Biochemist: The target is a 3-hydroxyacyl-CoA dehydrogenase NAD binding domain-containing protein from Pseudomonadota, possibly just one domain: MNTIKPQDVRQVTCVGAGTIGSGWAAYFLSRGLEVTATDPALDAETRLRTNIDDAWPKLERLGLSPGASRDRLRFV

The starting binder is a nanobody, numbered sequentially along its chain: QVQLQESGGGLVQPGGSLRLSCAASGDITSDTIMGWYRQAPGHQRELVAVKFTEDFTAYTESVKGRFTISRDNARKMVYLQMNSLKPEDTAVYYCNALKLVRVRGRERLYQYWGQGTQVTVSS

Predicted complex (target, then binder):
């Protein structure tokens, strides 16, 4: 059985500011979700926001969901 | 409902190449996120590659430059081209689909997995 039970989402937590983690963070922000991200590395927030900014035009071409904003990112 | 079926695994020598295929059926659209994961015995399943949009993909560090994910929306196919294979790439590879659907003003997350295909790189 390859089906997973659907669940309602409004916010997600992303661990890691590397390429994969920032990709998921950017994607979920583009869908209008709130994202909380964390990474213990030095300068992790700067790298994460840079990667998201790099991805954003690509996500805009796909189409942003209502309310999508990079301002919904919280780094802790 | 989405169903995923992987194929293309097998036994290959180090330095060799394989191309994995994933046939999808059901409610797959261009905004369905497709990716590949792998799991070696005794390890957690890990993401290998994910294609967010036509020009936005991400790879785990150990496969960058060697693996390429691609997608044919018309045929509902996702591929993983694996070059320069190493023994540490030995694993069961799984196709994954993730879909966010707005239902009654709420986002609902659906995730689907294939059954997996074995890739063995002999040392």
């Amino acid at each position: 059985m390859n089906t997973i039970k659907p669940q309602d989402v409004r916010q997600v937590t992303c661990v890691g500011a590397g390429t994969i983690g920032s990709g998921w963070a950017a994607y979920f922000l583009s869908r209008g979700l709130e994202v909380t991200a964390t990474d213990p590395a030095l300068d992790a927030e700067t790298r994460l926001r840079t990667n998201i900014d790099d991805a954003w035009p690509k996500l805009e071409r796909l189409g942003l969901s209502p309310g999508a904003s990079r301002d919904r990112l919280r780094f802790v | 409902q989405v169903q995923l079926q992987e194929s293309g695994g097998g036994l290959v020598q180090p330095g060799g190449s394989l191309r994995l295929s994933c046939a999808a059926s059901g409610d797959i659209t261009s905004d369905t996120i497709m990716g590949w994961y792998r799991q070696a015995p005794g390890h957690q399943r890990e993401l290998v590659a994910v294609k967010f949009t036509e020009d936005f993909t991400a790879y785990t560090e150990s496969v960058k430059g060697r693996f390429t994910i691609s997608r044919d929306n018309a045929r509902k196919m996702v591929y993983l081209q694996m070059n320069s294979l190493k023994p540490e790439d030995t694993a069961v590879y799984y196709c994954n689909a993730l879909k966010l659907v707005r239902v009654r003003g709420r986002e609902r997350l659906y995730q689907y997995w294939g059954q997996g295909t074995q890739v063995t790189v002999s040392s």

Where does it sit?

Structural biologist: Every structure and outcome here is computed, and none is measured. The binder's CDR2, with parts of its other loops and framework, covers a helical face that includes target Ile20, Trp24, Tyr27 and Leu62. CDR3 runs alongside the target's N-terminal segment, pairing backbone to backbone.

Biochemist: The first round makes V50S, Y59F and L109N. Binder Val50 rests on target Trp24, Tyr59 grazes Ile20, and Leu109 pairs with the Gln7 backbone. Worth it?

Structural biologist: Probably not; binding is predicted to fall sharply, with no reliable placement of the binder. Serine may cover the tryptophan poorly, but the replacements can't be separated.

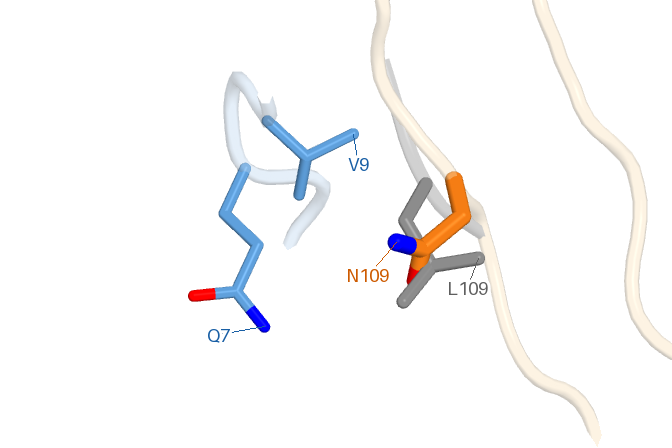
L109N, laid onto the earlier pose near target Gln7 and Val9, with the old side chain gray, the new one orange and target residues blue. Dashes in these pictures mark polar contacts in a single prediction; only those that persist from model to model count as bonds in the text.

Biochemist: Binder Ile33, in CDR1, contacts target Trp24 and Tyr27. Do I33T and L109Q together gain affinity?

Structural biologist: No, predicted affinity is about unchanged. Thr33 keeps only Trp24, while Gln109 retains the backbone bond. Binder Asp31 picks up target Tyr27, Arg31 and Leu62, and binder Lys64 loses its hydrogen bond to target Thr19. Gains and losses may cancel.

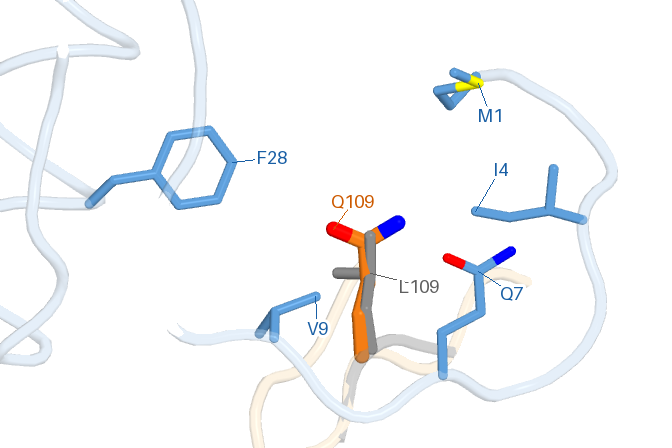
L109Q with target Ile4, Gln7, Val9 and Phe28.

Biochemist: Binder Phe56, in CDR2, lies against target Gly23, Ala55, Lys58 and Leu59, and Tyr110 against Pro6. Would F56E with Y110G be a gain or a loss?

Structural biologist: A large predicted loss, leaving the binding mode uncertain. Glutamate brings charge into a mostly nonpolar hollow, and glycine removes the ring covering the proline. Either could be costly.

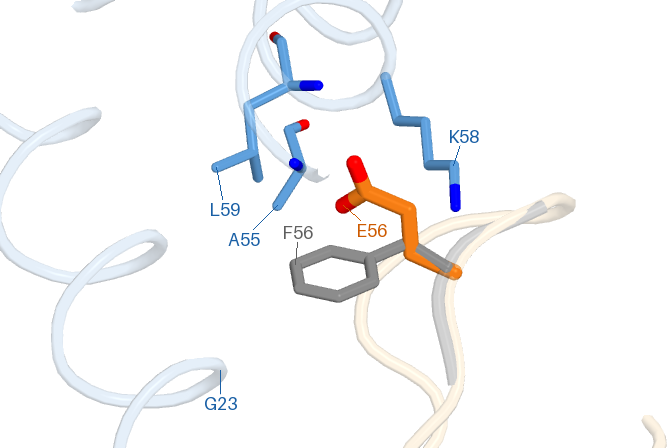
F56E, laid onto the earlier pose among target Gly23, Ala55, Lys58 and Leu59.

Biochemist: In CDR3, Glu107 pairs with the target's Val9 backbone and touches Leu33. Arg108 meets target Pro6 and forms a salt bridge with Asp8, and Gln111 pairs with and rests on target Ile4. Could E107W, R108E and Q111D cost some grip?

Structural biologist: Yes, the modelled grip loosens, and no dependable pose emerges. Reversing the charge beside target Asp8 plausibly turns attraction into repulsion, though that replacement isn't isolated.

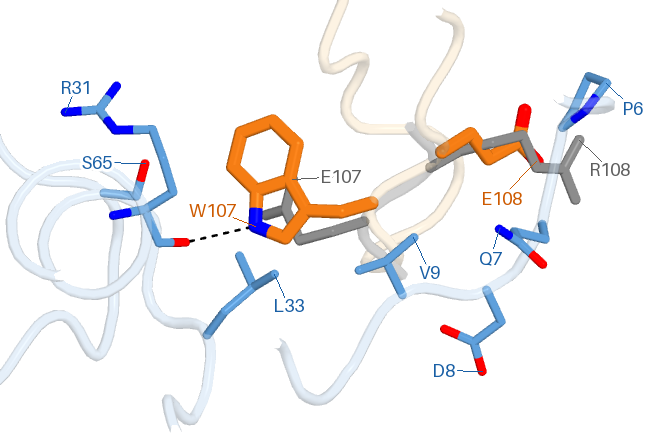
E107W and R108E with target Pro6, Asp8, Val9, Arg31 and Leu33.

Biochemist: Binder Phe52 sits on target Gly23, Trp24 and Tyr27, and Tyr110 still covers Pro6. What is the expected effect of F52Y with Y110F?

Structural biologist: They are expected to diminish binding greatly, with no trustworthy pose. One adds a hydroxyl and the other removes one. A tight nonpolar site around position 52 might have neither room nor a partner for that group.

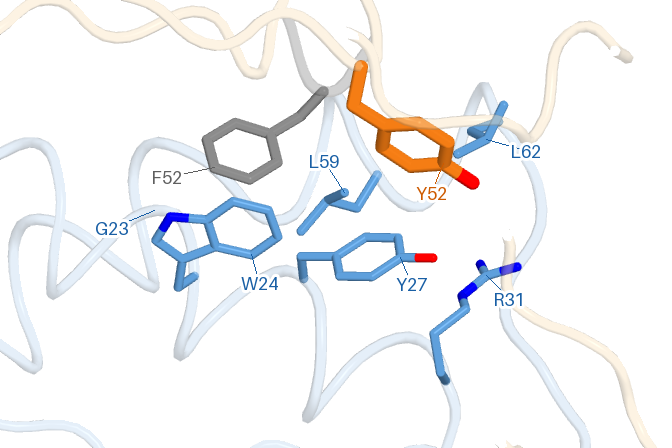
F52Y, laid onto the earlier pose near target Gly23, Trp24, Tyr27 and Leu62.

Biochemist: Binder Asp55 touches target Lys58 and forms a salt bridge with Arg61. Leu100 contacts target Tyr27, Phe28 and Arg31, and Arg108 bridges to Asp8. Is the D55E, L100F, R108A variant an upgrade or a downgrade?

Structural biologist: A steep predicted downgrade, and its placement is unresolved. Alanine cannot keep the salt bridge, phenylalanine may crowd the target's rings, and glutamate's extra length may misplace its charge.

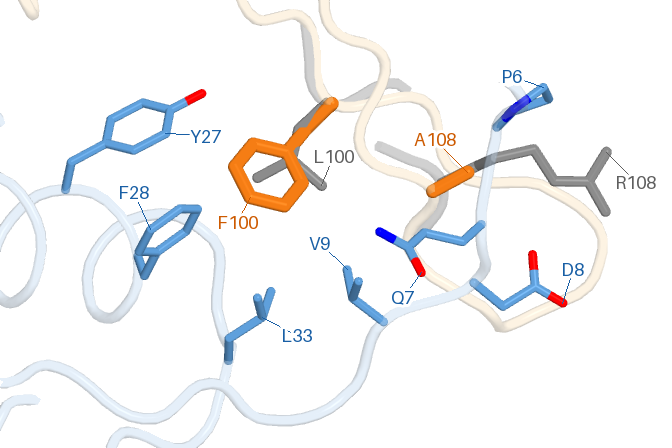
L100F and R108A, laid onto the earlier pose near target Pro6, Asp8, Tyr27 and Phe28.

Biochemist: Now F56E, in that same hollow, comes with R106P. Binder Arg106 only brushes target Asp8. Worth it?

Structural biologist: Probably not; binding is predicted to drop steeply, without a credible pose. Both variants carrying Glu56 fare badly, suggesting the hollow disfavors charge, although proline could also distort CDR3.

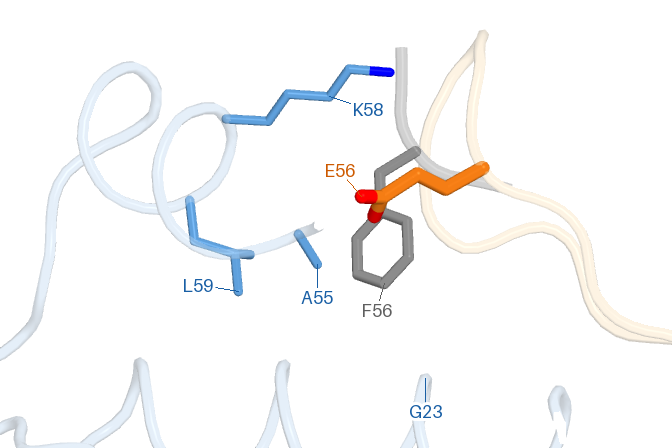
F56E with target Gly23, Ala55, Lys58 and Leu59.

Biochemist: Binder Asp31 skims target Tyr27, while Leu100 nestles against Tyr27, Phe28 and Arg31. Do D31E and L100K gain affinity?

Structural biologist: No, they greatly reduce predicted affinity, and the pose is uncertain. Lysine would put a positive charge among aromatic rings and near target Arg31, a plausible cause.

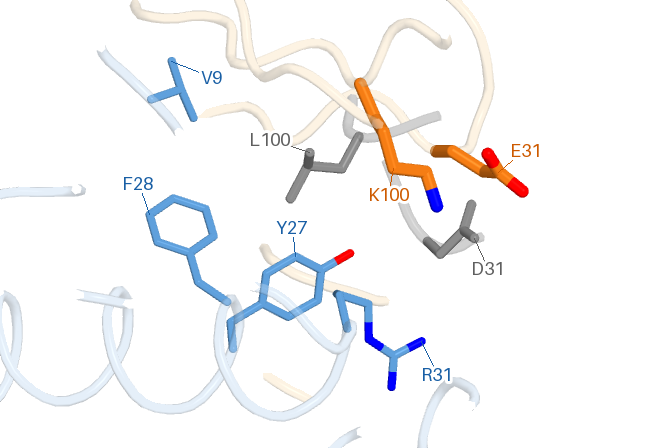
L100K and D31E with target Val9, Tyr27, Phe28 and Arg31.

Biochemist: Binder Thr53 contacts target Leu62, Tyr59 grazes Ile20, and Leu109 pairs with Gln7. Would T53I, Y59V and L109Y be a gain or a loss?

Structural biologist: A predicted loss. Ile53 adds target Lys58 and Leu59, binder Asp55 gains a hydrogen bond to that lysine, and Val59 stays peripheral. Tyr109 reaches target Val9 but gives up the Gln7 backbone bond, and binder Lys64 loses target Thr19. The extra contacts apparently don't compensate.

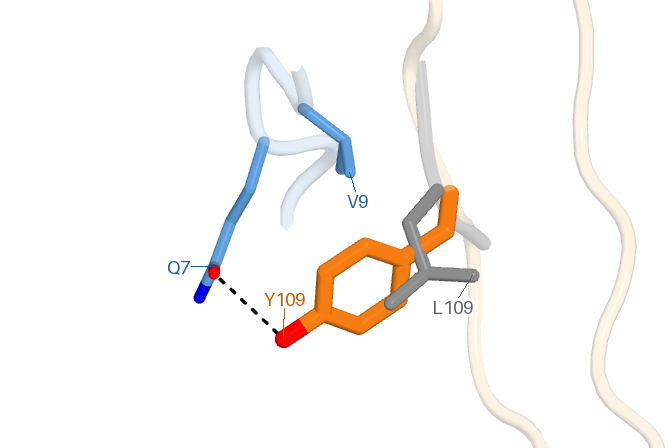
L109Y with target Gln7 and Val9.

Biochemist: Binder Ile33 lies on target Trp24 and Tyr27, and Glu107 meets Val9 and Leu33. Could I33F and E107N cost some grip?

Structural biologist: Yes, the predicted grip weakens, with no convincing placement. Phenylalanine may be too bulky against those rings, though the asparagine could contribute.

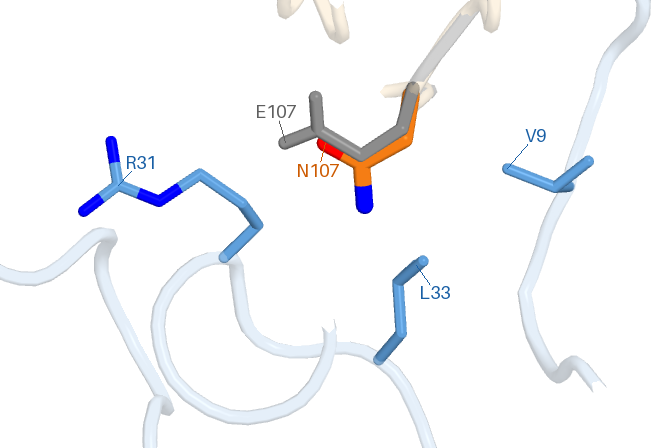
E107N with target Val9, Arg31 and Leu33.

Biochemist: Binder Gly105 has no lasting contact, and Glu107 still holds target Val9 and Leu33. What should I expect from G105D with E107H?

Structural biologist: They are expected to enhance binding, and this becomes the running best. His107 keeps both contacts and adds a hydrogen bond to the backbone of target Arg31, which may help anchor the loop. Asp105 has no steady partner here, so its share is unclear.

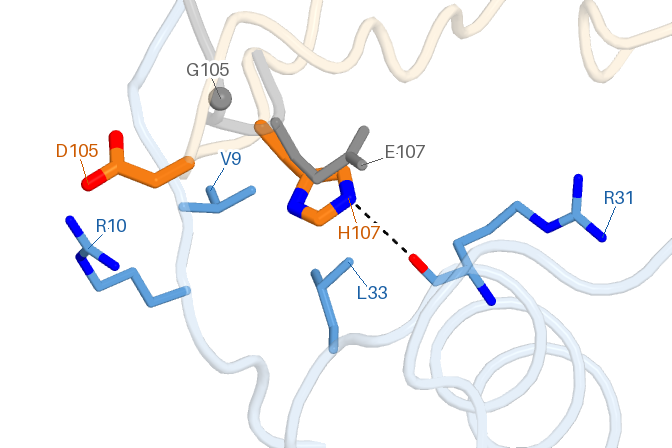
E107H and G105D with target Val9, Arg10, Arg31 and Leu33.

Biochemist: On that design come I33V and A58L. Binder Ile33 touches target Trp24 and Tyr27, and Ala58 touches Thr19 and Ile20. Upgrade or downgrade?

Structural biologist: A predicted upgrade, and both carry forward. Leu58 contacts target Ile20 and Gly23, perhaps filling space that alanine leaves empty. Val33 keeps only Tyr27. Binder Arg102 gains a hydrogen bond to the target's Pro66 backbone, while Lys64 loses target Thr19 and Leu100 loses Phe28.

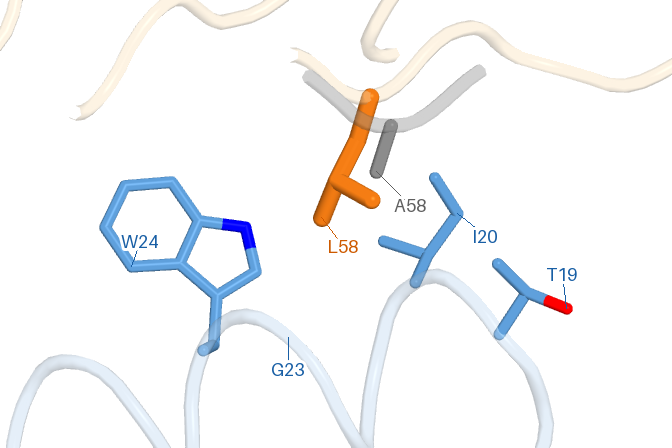
A58L with target Thr19, Ile20, Gly23 and Trp24.

Biochemist: Binder Phe56 fills its hollow, Arg102 holds target Pro66, and Leu109 now only skims the stretch around target Gln7. Are F56L, R102K and L109N worth it?

Structural biologist: Probably not; binding is predicted to fall far below the running best, with no reliable pose. Leucine is nonpolar too, so the hollow may need a ring's shape. But Asn109 also appears in an earlier poor variant, and lysine may miss Pro66.

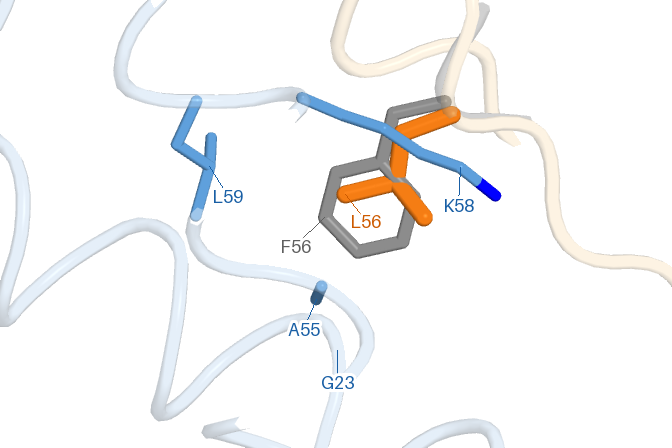
F56L with target Gly23, Ala55, Lys58 and Leu59.

Biochemist: Binder Phe52 covers target Gly23, Trp24 and Tyr27, Leu58 covers Ile20 and Gly23, and His107 holds Val9, Arg31 and Leu33. Do F52V, L58V and H107K gain affinity?

Structural biologist: No, predicted affinity drops sharply. Lys107 reproduces histidine's contacts, but Val52 keeps only Tyr27, and Val58 trades Gly23 for Thr19. Binder Arg102 also lets go of target Pro66. Despite some new packing elsewhere, the smaller side chains probably leave the helix underfilled.

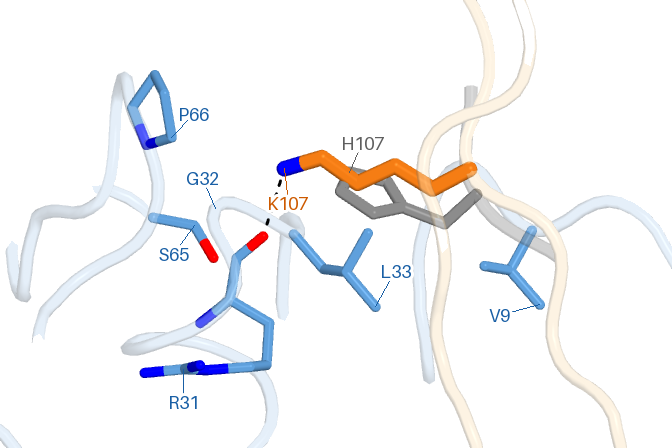
H107K with target Val9, Arg31, Leu33 and Pro66.

Biochemist: Binder Asp55 bridges to target Arg61, Tyr59 grazes Ile20, and Arg106 now forms a salt bridge with Asp8. Would D55I, Y59N and R106S be a gain or a loss?

Structural biologist: A large predicted loss. Ile55 touches target Lys58 and Arg61 without a charge to offer, while Ser106 and Asn59 make only glancing contact. Binder Leu58 slips off target Gly23. The lost salt bridges may matter, and new contacts from binder Asp31 don't make up for them.

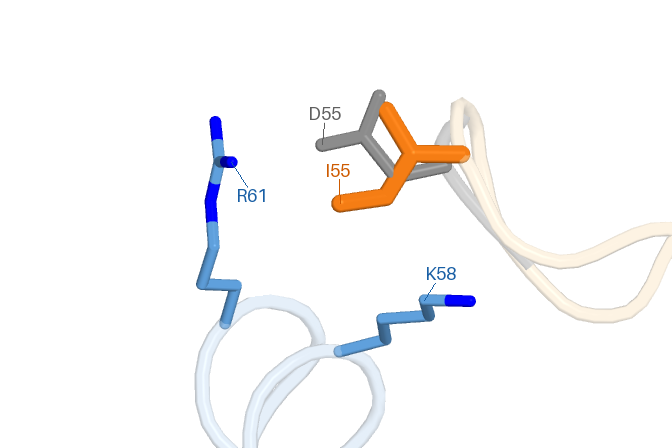
D55I with target Lys58 and Arg61.

Biochemist: Binder Asp31 brushes target Tyr27 and Leu62, Arg106 bridges to Asp8, and Leu109 skims the Gln7 region. Could D31S, R106W and L109M cost some grip?

Structural biologist: No, the modelled grip tightens, giving a new running best. Ser31 makes a backbone hydrogen bond to target Tyr27 and rests on Leu62. Trp106 lies across target Asp8 and Arg10. Met109 restores the Gln7 backbone bond and reaches Val9 and Phe28, perhaps because a flexible nonpolar chain fits there. Binder Val33 regains target Trp24, and Leu58 shifts from Gly23 to Thr19. No single replacement can take the credit.

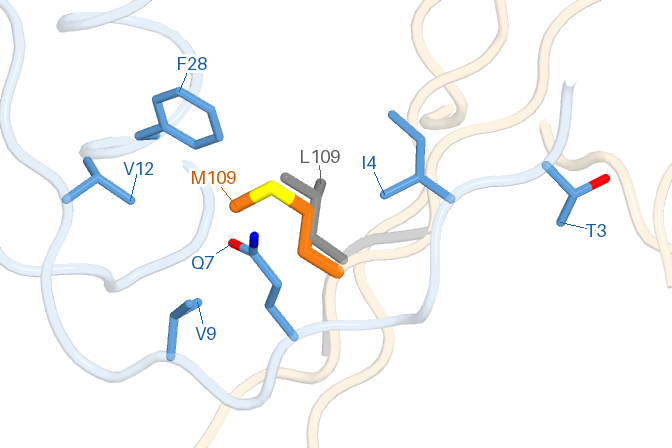
L109M with target Ile4, Gln7, Val9, Val12 and Phe28.

Biochemist: With Trp106 on target Asp8 and Arg10, and Gln111 paired with Ile4, what is the expected effect of W106R and Q111N?

Structural biologist: Essentially no effect on binding is expected, so the running best stays. Arg106 recovers the Asp8 salt bridge, but binder Asp105 loses one it has formed with target Arg10. Asn111 hardly reaches target Ile4, and binder Trp113 leaves it. This looks like an even trade, and suggests tryptophan isn't essential.

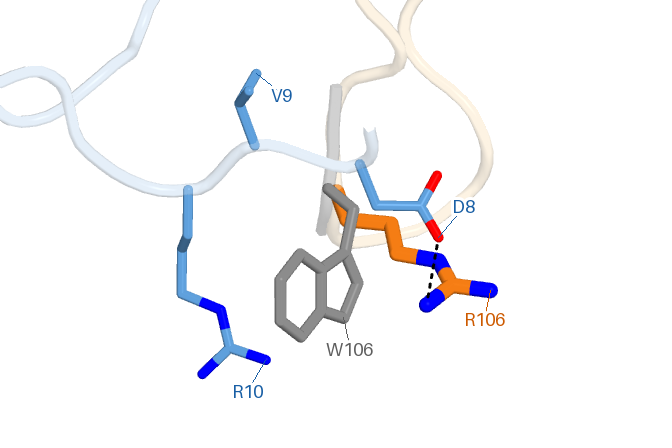
W106R with target Asp8, Val9 and Arg10.

Biochemist: Binder Ser30 just grazes target Leu62, while Met34 and Thr57 have no stable contact. Is S30I, M34V, T57S an upgrade or a downgrade?

Structural biologist: A predicted upgrade, and it becomes the running best. Ile30 settles against target Leu62, a natural nonpolar pairing. Val34 and Ser57 still lack steady partners, so contacts don't explain any part they play.

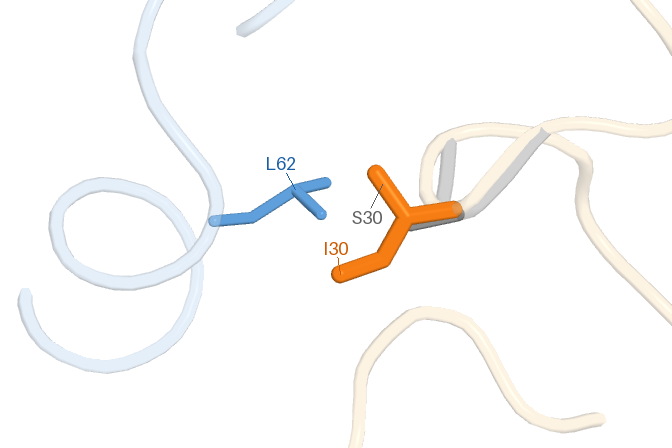
S30I with target Leu62.

Biochemist: Which design is best overall?

Structural biologist: That one, with a confidently modelled interface and far better predicted binding than the start. It carries S30I, D31S, I33V, M34V, T57S, A58L, G105D, R106W, E107H and L109M: QVQLQESGGGLVQPGGSLRLSCAASGDITISTVVGWYRQAPGHQRELVAVKFTEDFSLYTESVKGRFTISRDNARKMVYLQMNSLKPEDTAVYYCNALKLVRVRDWHRMYQYWGQGTQVTVSS

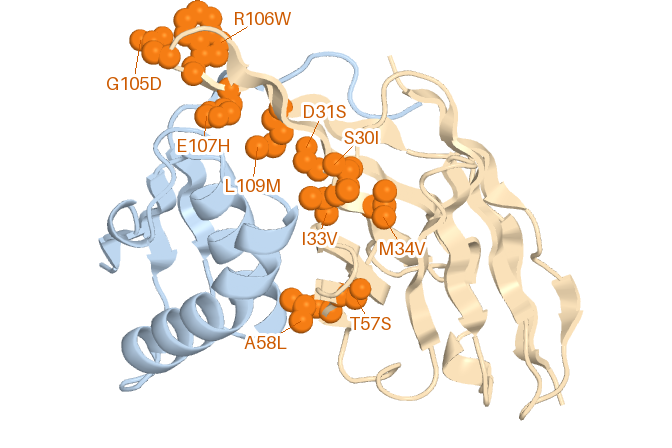
The whole final complex, with the target pale blue, the binder pale orange and the side chains that differ from the start as orange spheres.

Biochemist: So what does this target want from a binder?

Structural biologist: The predictions favor well-fitted nonpolar cover for its helices. That means binder Phe52 and Phe56 around target Gly23, and aliphatic side chains at binder positions 30, 33, 50, 58 and 100, facing target Ile20, Trp24, Tyr27, Phe28 and Leu62. Small Ser31 fits alongside them.

They also favor CDR3 backbone pairing with target Gln7 and Val9, with histidine at 107, methionine at 109 and tryptophan or arginine at 106. Charges belong opposite their partners: binder Asp55 with target Arg61, Asp105 with Arg10, and Arg108 with Asp8.

Since the replacements come in groups, the cautions are inferences. The predictions argue against charge at binder positions 56 or 100, shrinking either phenylalanine, adding bulk at 33, 52 or 100, and removing the charges at 55 or 108.